Engineer: The target is an RNA methyltransferase from Bacteroidota: MAFDSYQLERITQVLKARKVPFLAKSMMGGQVVIVDDKMLLGLDQDKNTKENRLMARIGEEAFSEAIKKPGCRLMDFTGRPMKGFVYVYPEGFDLDTDLEHWIDLALAFNPKAKKSKK

The starting minibinder is: SRAFRILRQFRRFLAGQPYRGVTFGQLVRRFLRRIGLTPDDFDDPEQSELFGLMNDAYIAWKDREEALAQ

Predicted structure:
Amino acid sequence: MAFDSYQLERITQVLKARKVPFLAKSMMGGQVVIVDDKMLLGLDQDKNTKENRLMARIGEEAFSEAIKKPGCRLMDFTGRPMKGFVYVYPEGFDLDTDLEHWIDLALAFNPKAKKSKK
Amino acid sequence: SRAFRILRQFRRFLAGQPYRGVTFGQLVRRFLRRIGLTPDDFDDPEQSELFGLMNDAYIAWKDREEALAQ
Repeated sequence: MAFDSYQLERITQVLKARKVPFLAKSMMGGQVVIVDDKMLLGLDQDKNTKENRLMARIGEEAFSEAIKKPGCRLMDFTGRPMKGFVYVYPEGFDLDTDLEHWIDLALAFNPKAKKSKK
Repeated sequence: SRAFRILRQFRRFLAGQPYRGVTFGQLVRRFLRRIGLTPDDFDDPEQSELFGLMNDAYIAWKDREEALAQ
């Protein structure tokens, strides 16, 4: 049940500066940041390394370039990459400009994502 | 669309699952196996749409379950 309030604060400060309404929820020992009723970002810890990591929903279009960035890794739930989602490890978001890059990618995709509400 | 039909099945599937000790990935794998599908059954745009919808539904389900359990 660990969450790093410092990393969450870094994220929420960027969203506030961009005047983006959001909701942050603690779930399953991590954080989920919701914009427009859809996940924007997740924040948890890798259970093996204990490193903080982001889960960023950036969409398929941005995916192929994003996975080339330092600290960015595939998400693979089913034996295949989940295109449109990435994990980002600390080397990829420790610098403020890098963190803002991931947030900006997620914000760019968020309005394109379909809402799950029927 | 096929994605929204599958989403309805996924929501029904979630209602029968324990909310503690499971991850989104575990639930997706269980669900797809139960309905006889694999990721290869979807082209990339449909897969992206479906998994996004399922992820958002999973989050909403977890939030509701946690609120009820208090």

Analyst: The structures, and the effect of every change, are computed predictions rather than measurements.

Engineer: Binder N55, in helix 3, rests against target F85. What's the verdict on N55L?

Analyst: Favourable: predicted binding improves greatly, and this becomes the running best. L55 meets target M28 and M39 instead, and leucine probably suits those greasy methionines better than a polar amide does.

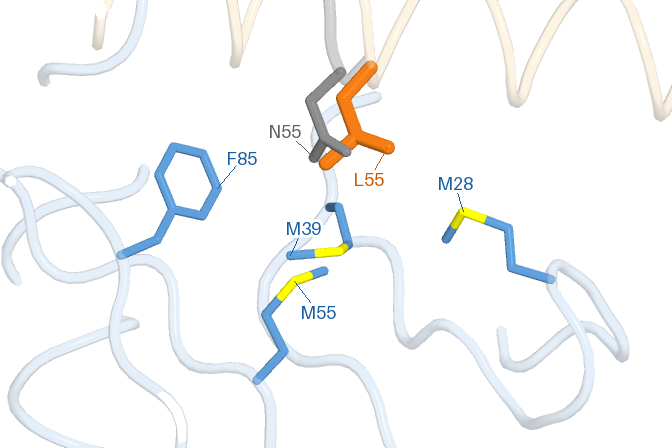
N55L, with the old side chain gray, the new one orange, and target M28, M39, M55 and F85 blue. In every panel, a dashed line is a polar contact in that particular model; the text goes by what most predictions agree on, which may be fewer bonds.

Engineer: In helix 3, E49 touches target K114, and L53 touches target K114 and S116. Tell me plainly whether E49V+L53Y helps or harms binding.

Analyst: It's predicted to harm it badly. No reliable pose emerges, so there are no new contacts to read, and neither change can be singled out.

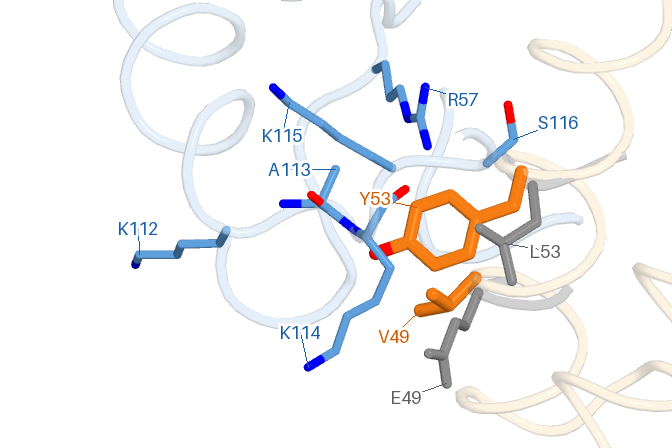
E49V+L53Y laid onto the earlier pose, near target R57, K114 and S116.

Engineer: V28, in helix 2, contacts target F77, and K62, in helix 3, contacts target M27. Pick the word for binding with V28M+K62V: stronger or weaker?

Analyst: Stronger, as modelled, and both changes carry forward. Each keeps its partner. Methionine may fit the aromatic ring better, and valine may suit a nonpolar neighbour better than lysine, but their contributions can't be separated.

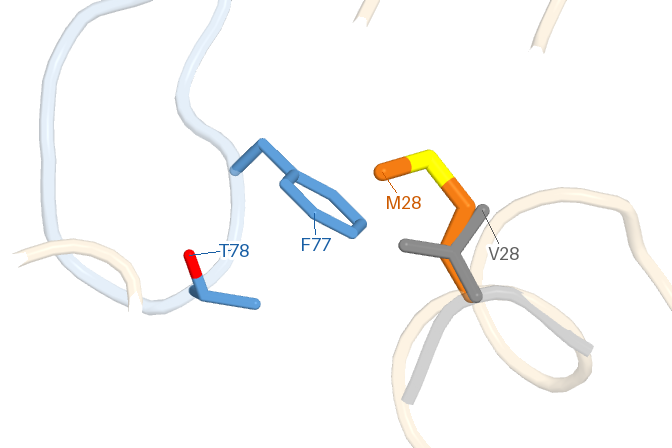
V28M beside target F77 and T78.

Engineer: D56, in helix 3, touches target K38, hydrogen-bonds to the target's M39 backbone and forms a salt bridge with its R57. How does D56G rank against the running best?

Analyst: Far below it in predicted binding. The binder sits differently, with G56 only grazing target M28. The aspartate's polar contacts likely anchor the pose, and glycine may also loosen the helix.

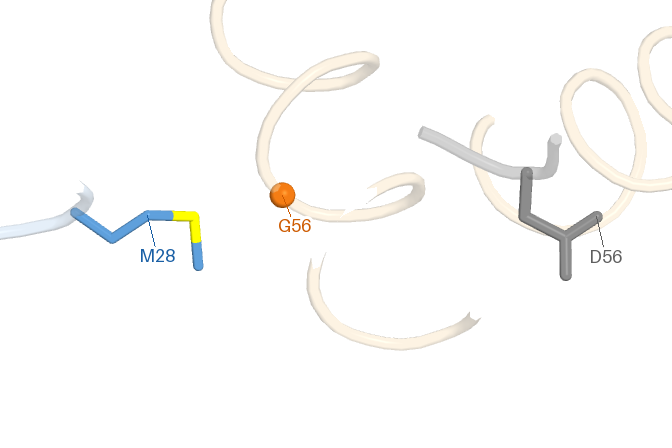
D56G near target M28, with the old binder laid onto the new pose.

Engineer: Would E49S alone, replacing the glutamate that lies against target K114, disrupt binding?

Analyst: Yes, severely, in the prediction. The pose changes, leaving S49 brushing target T78, R80 and M82. A long acidic side chain beside that lysine probably helps orient the binder.

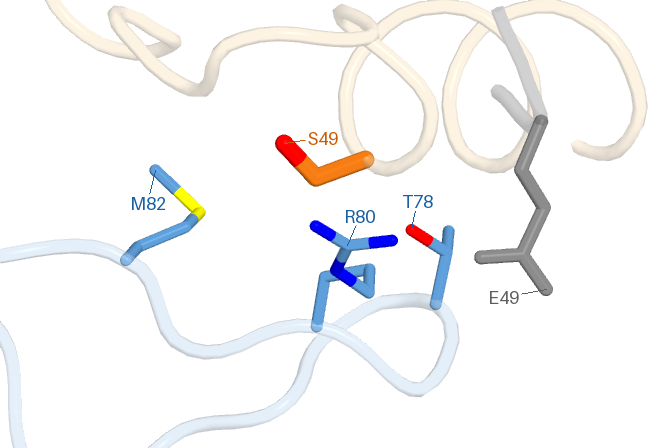
E49S near target T78, R80 and M82, with the old binder laid onto the new pose.

Engineer: D56 pairs with target R57, while I59, a turn along, nestles against target M27, V32 and M39. What's the verdict on D56L+I59W?

Analyst: Unfavourable, with much weaker binding expected. In an altered pose, L56 touches target M28, while W59 spreads over the target's M27 to G30 stretch and V32, hydrogen-bonding to its G29 and D44. The lost charge, the added bulk or both could be responsible.

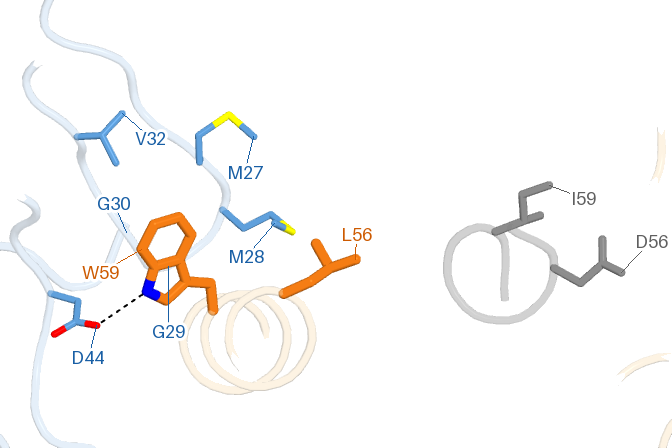
D56L+I59W near target M27, M28, G29, V32 and D44, with the old binder laid onto the new pose.

Engineer: Binder D44, in helix 3, forms salt bridges with target R80 and K83 but sits near the like-charged target E60. Does D44Y help or harm?

Analyst: It harms predicted binding. Y44 lies against target E60 and K83 without either bridge, which suggests that attraction to the basic pair outweighs repulsion from the glutamate.

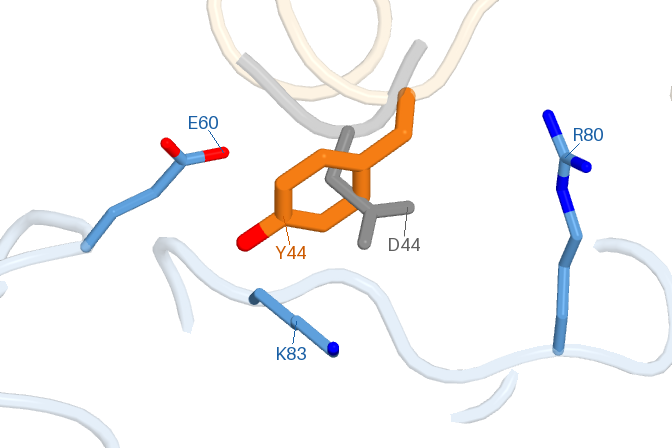
D44Y among target E60, R80 and K83.

Engineer: D44T+D56R replaces the acids paired with target R80, K83 and R57. Is binding stronger or weaker?

Analyst: Much weaker by prediction, with no dependable placement on the target. Arginine at 56 would plausibly repel target R57, and threonine can't form salt bridges, so either could contribute.

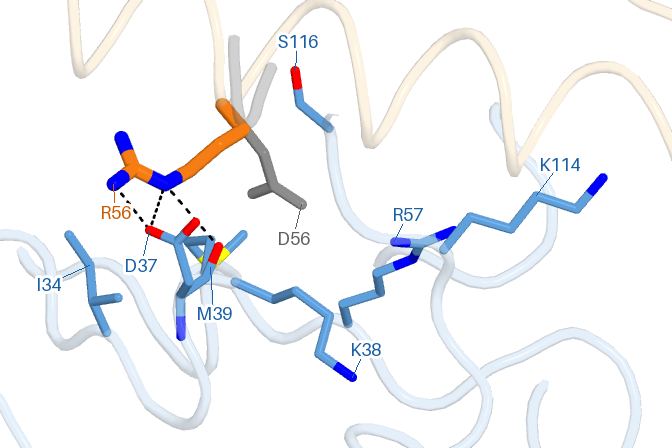
D56R with target K38, M39 and R57.

Engineer: L7, in helix 1, touches target S116, and Q47, in helix 3, lies against target R80 and M82. Where does L7V+Q47L rank against the running best?

Analyst: Above it in computed binding, so both changes stay. L47 keeps the same partners, while V7 hardly reaches target S116. Binder F4 now touches that serine, binder R11 hydrogen-bonds to it, and L53 reaches target K115. Leucine may better match the methionine and the arginine's nonpolar stem, though neither change is isolated.

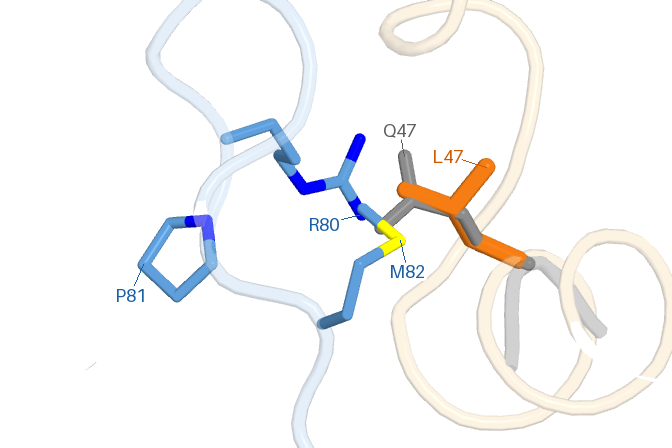
Q47L beside target R80, P81 and M82.

Engineer: L55 sits against target M28 and M39. Would L55K disrupt binding?

Analyst: Yes, modelled binding weakens. K55 keeps target M39 but loses target M28. Both lysine and asparagine trail leucine here, suggesting that this patch prefers a hydrophobic side chain.

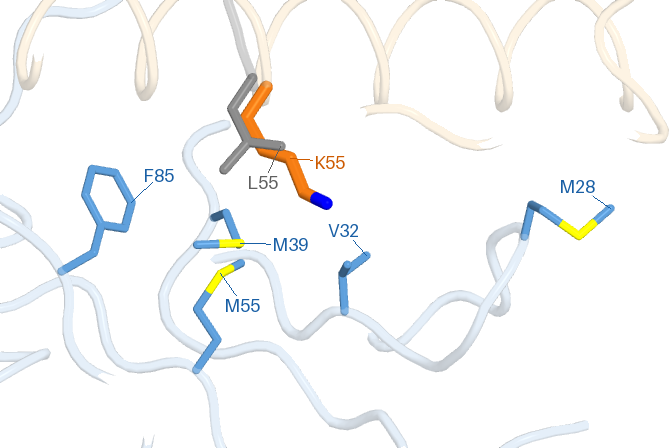
L55K among target M28, V32, M39, M55 and F85.

Engineer: G25, in helix 2, just skims target F77, and binder D44 bridges to target R80 and K83. What's the verdict on G25H+D44W?

Analyst: Unfavourable: predicted binding drops sharply. H25 settles on target F77, which binder F51 no longer touches, and W44 contacts target R80, P81 and K83 without salt bridges. Losing the charge probably hurts, and histidine may also compete with F51.

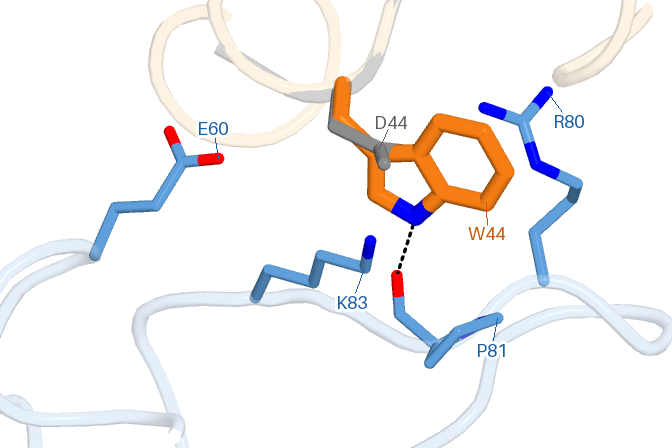
D44W with target E60, R80, P81 and K83.

Engineer: Binder M28 and loop residue P39 both touch target F77, and P39's backbone hydrogen-bonds to target R80. Tell me whether M28Y+P39D helps or harms.

Analyst: Neither, really. Predicted binding is about level, so the running best stands. Y28 moves to target T78, and D39 hydrogen-bonds to that threonine while keeping the backbone bond. Binder D40 loses its salt bridge to target R80, so gains and losses may cancel.

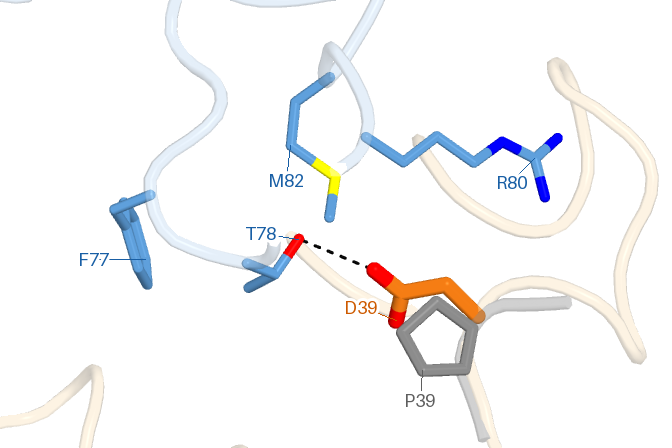
P39D beside target F77, T78, R80 and M82.

Engineer: Y58, in helix 3, leans on target M28. Which word fits binding with Y58F: stronger or weaker?

Analyst: Weaker, the prediction says. F58 still meets target M28, and binder I59 now does too. The hydroxyl seems to matter, but the contacts don't show why.

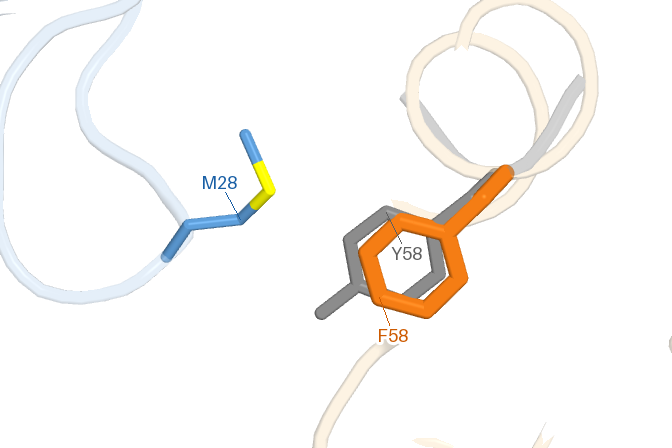
Y58F beside target M28.

Engineer: R29, in helix 2, lies across target F77 and T78, and D56 engages target K38, M39 and R57. How should R29P+D56S rank against the running best?

Analyst: Far below it in expected binding. P29 has no stable target contact, and S56 touches target S116 instead of the aspartate's partners. Proline may distort helix 2, on top of the lost salt bridge.

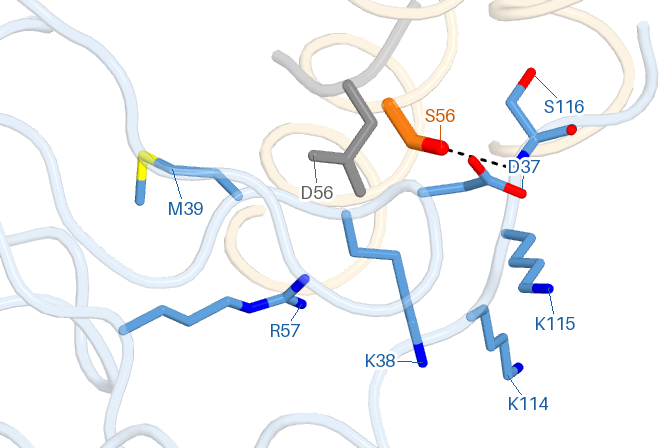
D56S with target K38, M39, R57 and S116.

Engineer: P45, early in helix 3, makes only glancing contact with target E60. Would P45Y disrupt binding?

Analyst: Yes, a large loss is predicted, and the binder's placement becomes uncertain. So faint a contact doesn't explain that. Perhaps proline shapes the start of the helix, or tyrosine lacks room.

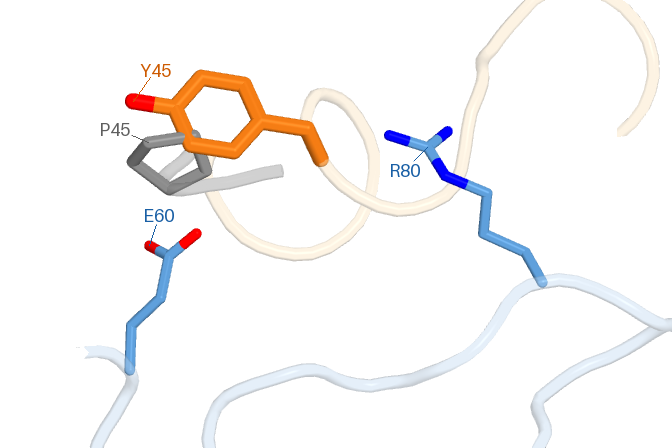
P45Y laid onto the earlier pose, near target E60 and R80.

Engineer: L32, in helix 2, presses on target F77. What's the verdict on L32V?

Analyst: Unfavourable, with weaker computed binding. V32 makes no consistent contact with the target, probably because valine is too short to reach the ring.

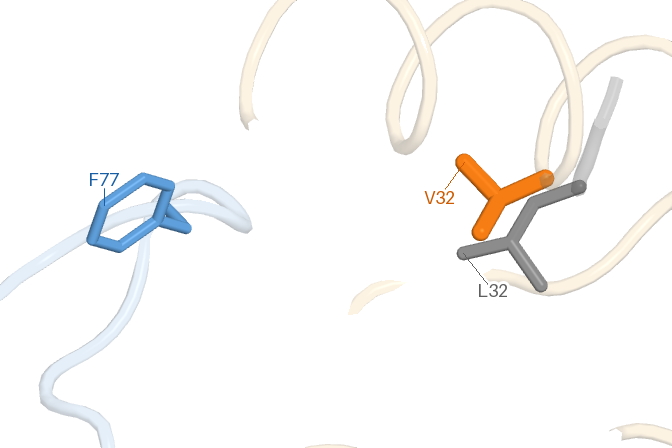
L32V with target F77.

Engineer: L53 runs along target K114, K115 and S116, and I59 contacts target M27, V32, I34 and M39. Plainly, does L53E+I59V help or harm?

Analyst: It harms predicted binding greatly. E53 retains only target K114, which binder F4 loses, and V59 no longer reaches target M39. Thinner packing at either site could be the cause, and placing an acid near the lysines doesn't appear to compensate.

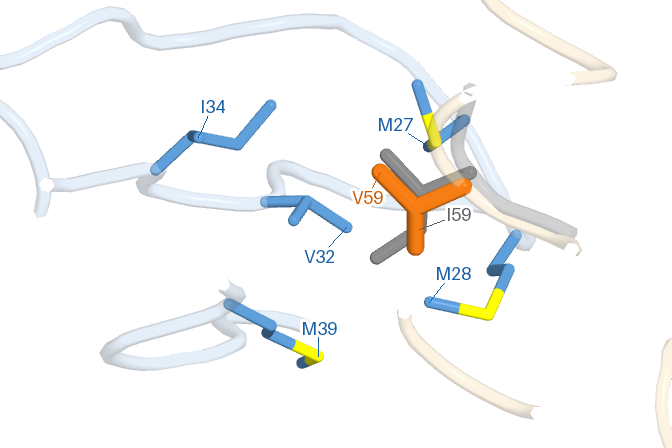
I59V among target M27, M28, V32, I34 and M39.

Engineer: F51, in helix 3, sits among target M75, F77, M82 and F85. Is binding stronger or weaker with F51L?

Analyst: Much weaker, as modelled. L51 reaches only target M82. This hydrophobic pocket seems to need the breadth of an aromatic ring.

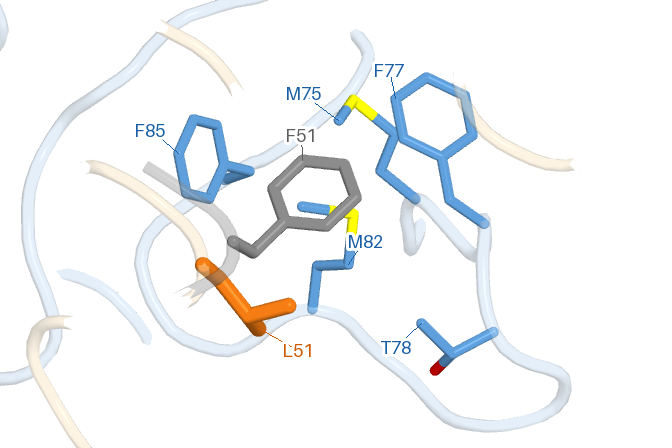
F51L among target M75, F77, T78, M82 and F85.

Engineer: Binder D44 pairs with target R80 and K83, and L47 rests on target R80 and M82. How does D44K+L47I rank against the running best?

Analyst: Below it in predicted binding. K44 finds no lasting partner, I47 keeps only target M82, and binder R64 comes near the like-charged target K118. Charge reversal and reduced packing may both contribute.

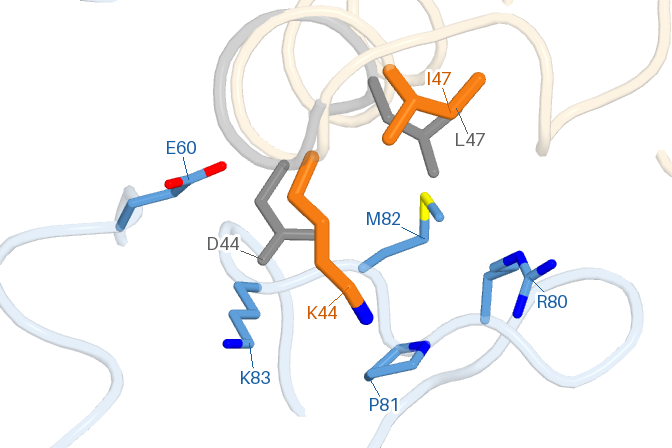
D44K+L47I with target E60, R80, M82 and K83.

Engineer: Which mutant is best overall?

Analyst: The one carrying L7V+V28M+Q47L+N55L+K62V, which is predicted to bind far better than the start, with a confidently modelled interface: SRAFRIVRQFRRFLAGQPYRGVTFGQLMRRFLRRIGLTPDDFDDPELSELFGLMLDAYIAWVDREEALAQ

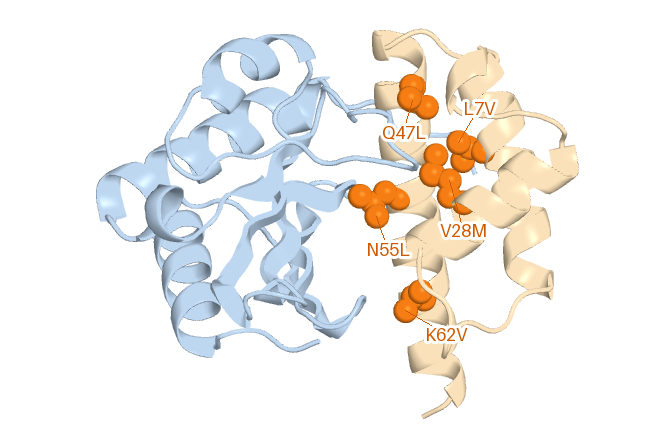
The whole final complex, with the target pale blue, the binder pale orange and the side chains of L7V+V28M+Q47L+N55L+K62V as orange spheres.

Engineer: What does this target want from a binder?

Analyst: The predictions favour a hydrophobic face on helix 3. That means aromatic F51 in the pocket of target M75, F77, M82 and F85, leucine at 55 against target M28 and M39, and tyrosine rather than phenylalanine at 58. Aliphatic side chains at binder 47, 53, 59 and 62 complete the face, though their support comes from paired changes. From helix 2, M28 and L32 cover target F77.

Around that core, they favour acids facing the target's basic residues: D56 for target R57, D44 for target R80 and K83, and E49 for target K114. They disfavour removing or reversing those charges, putting a polar residue at binder 55, shrinking 32 or 51, and replacing binder P45 with a bulky ring.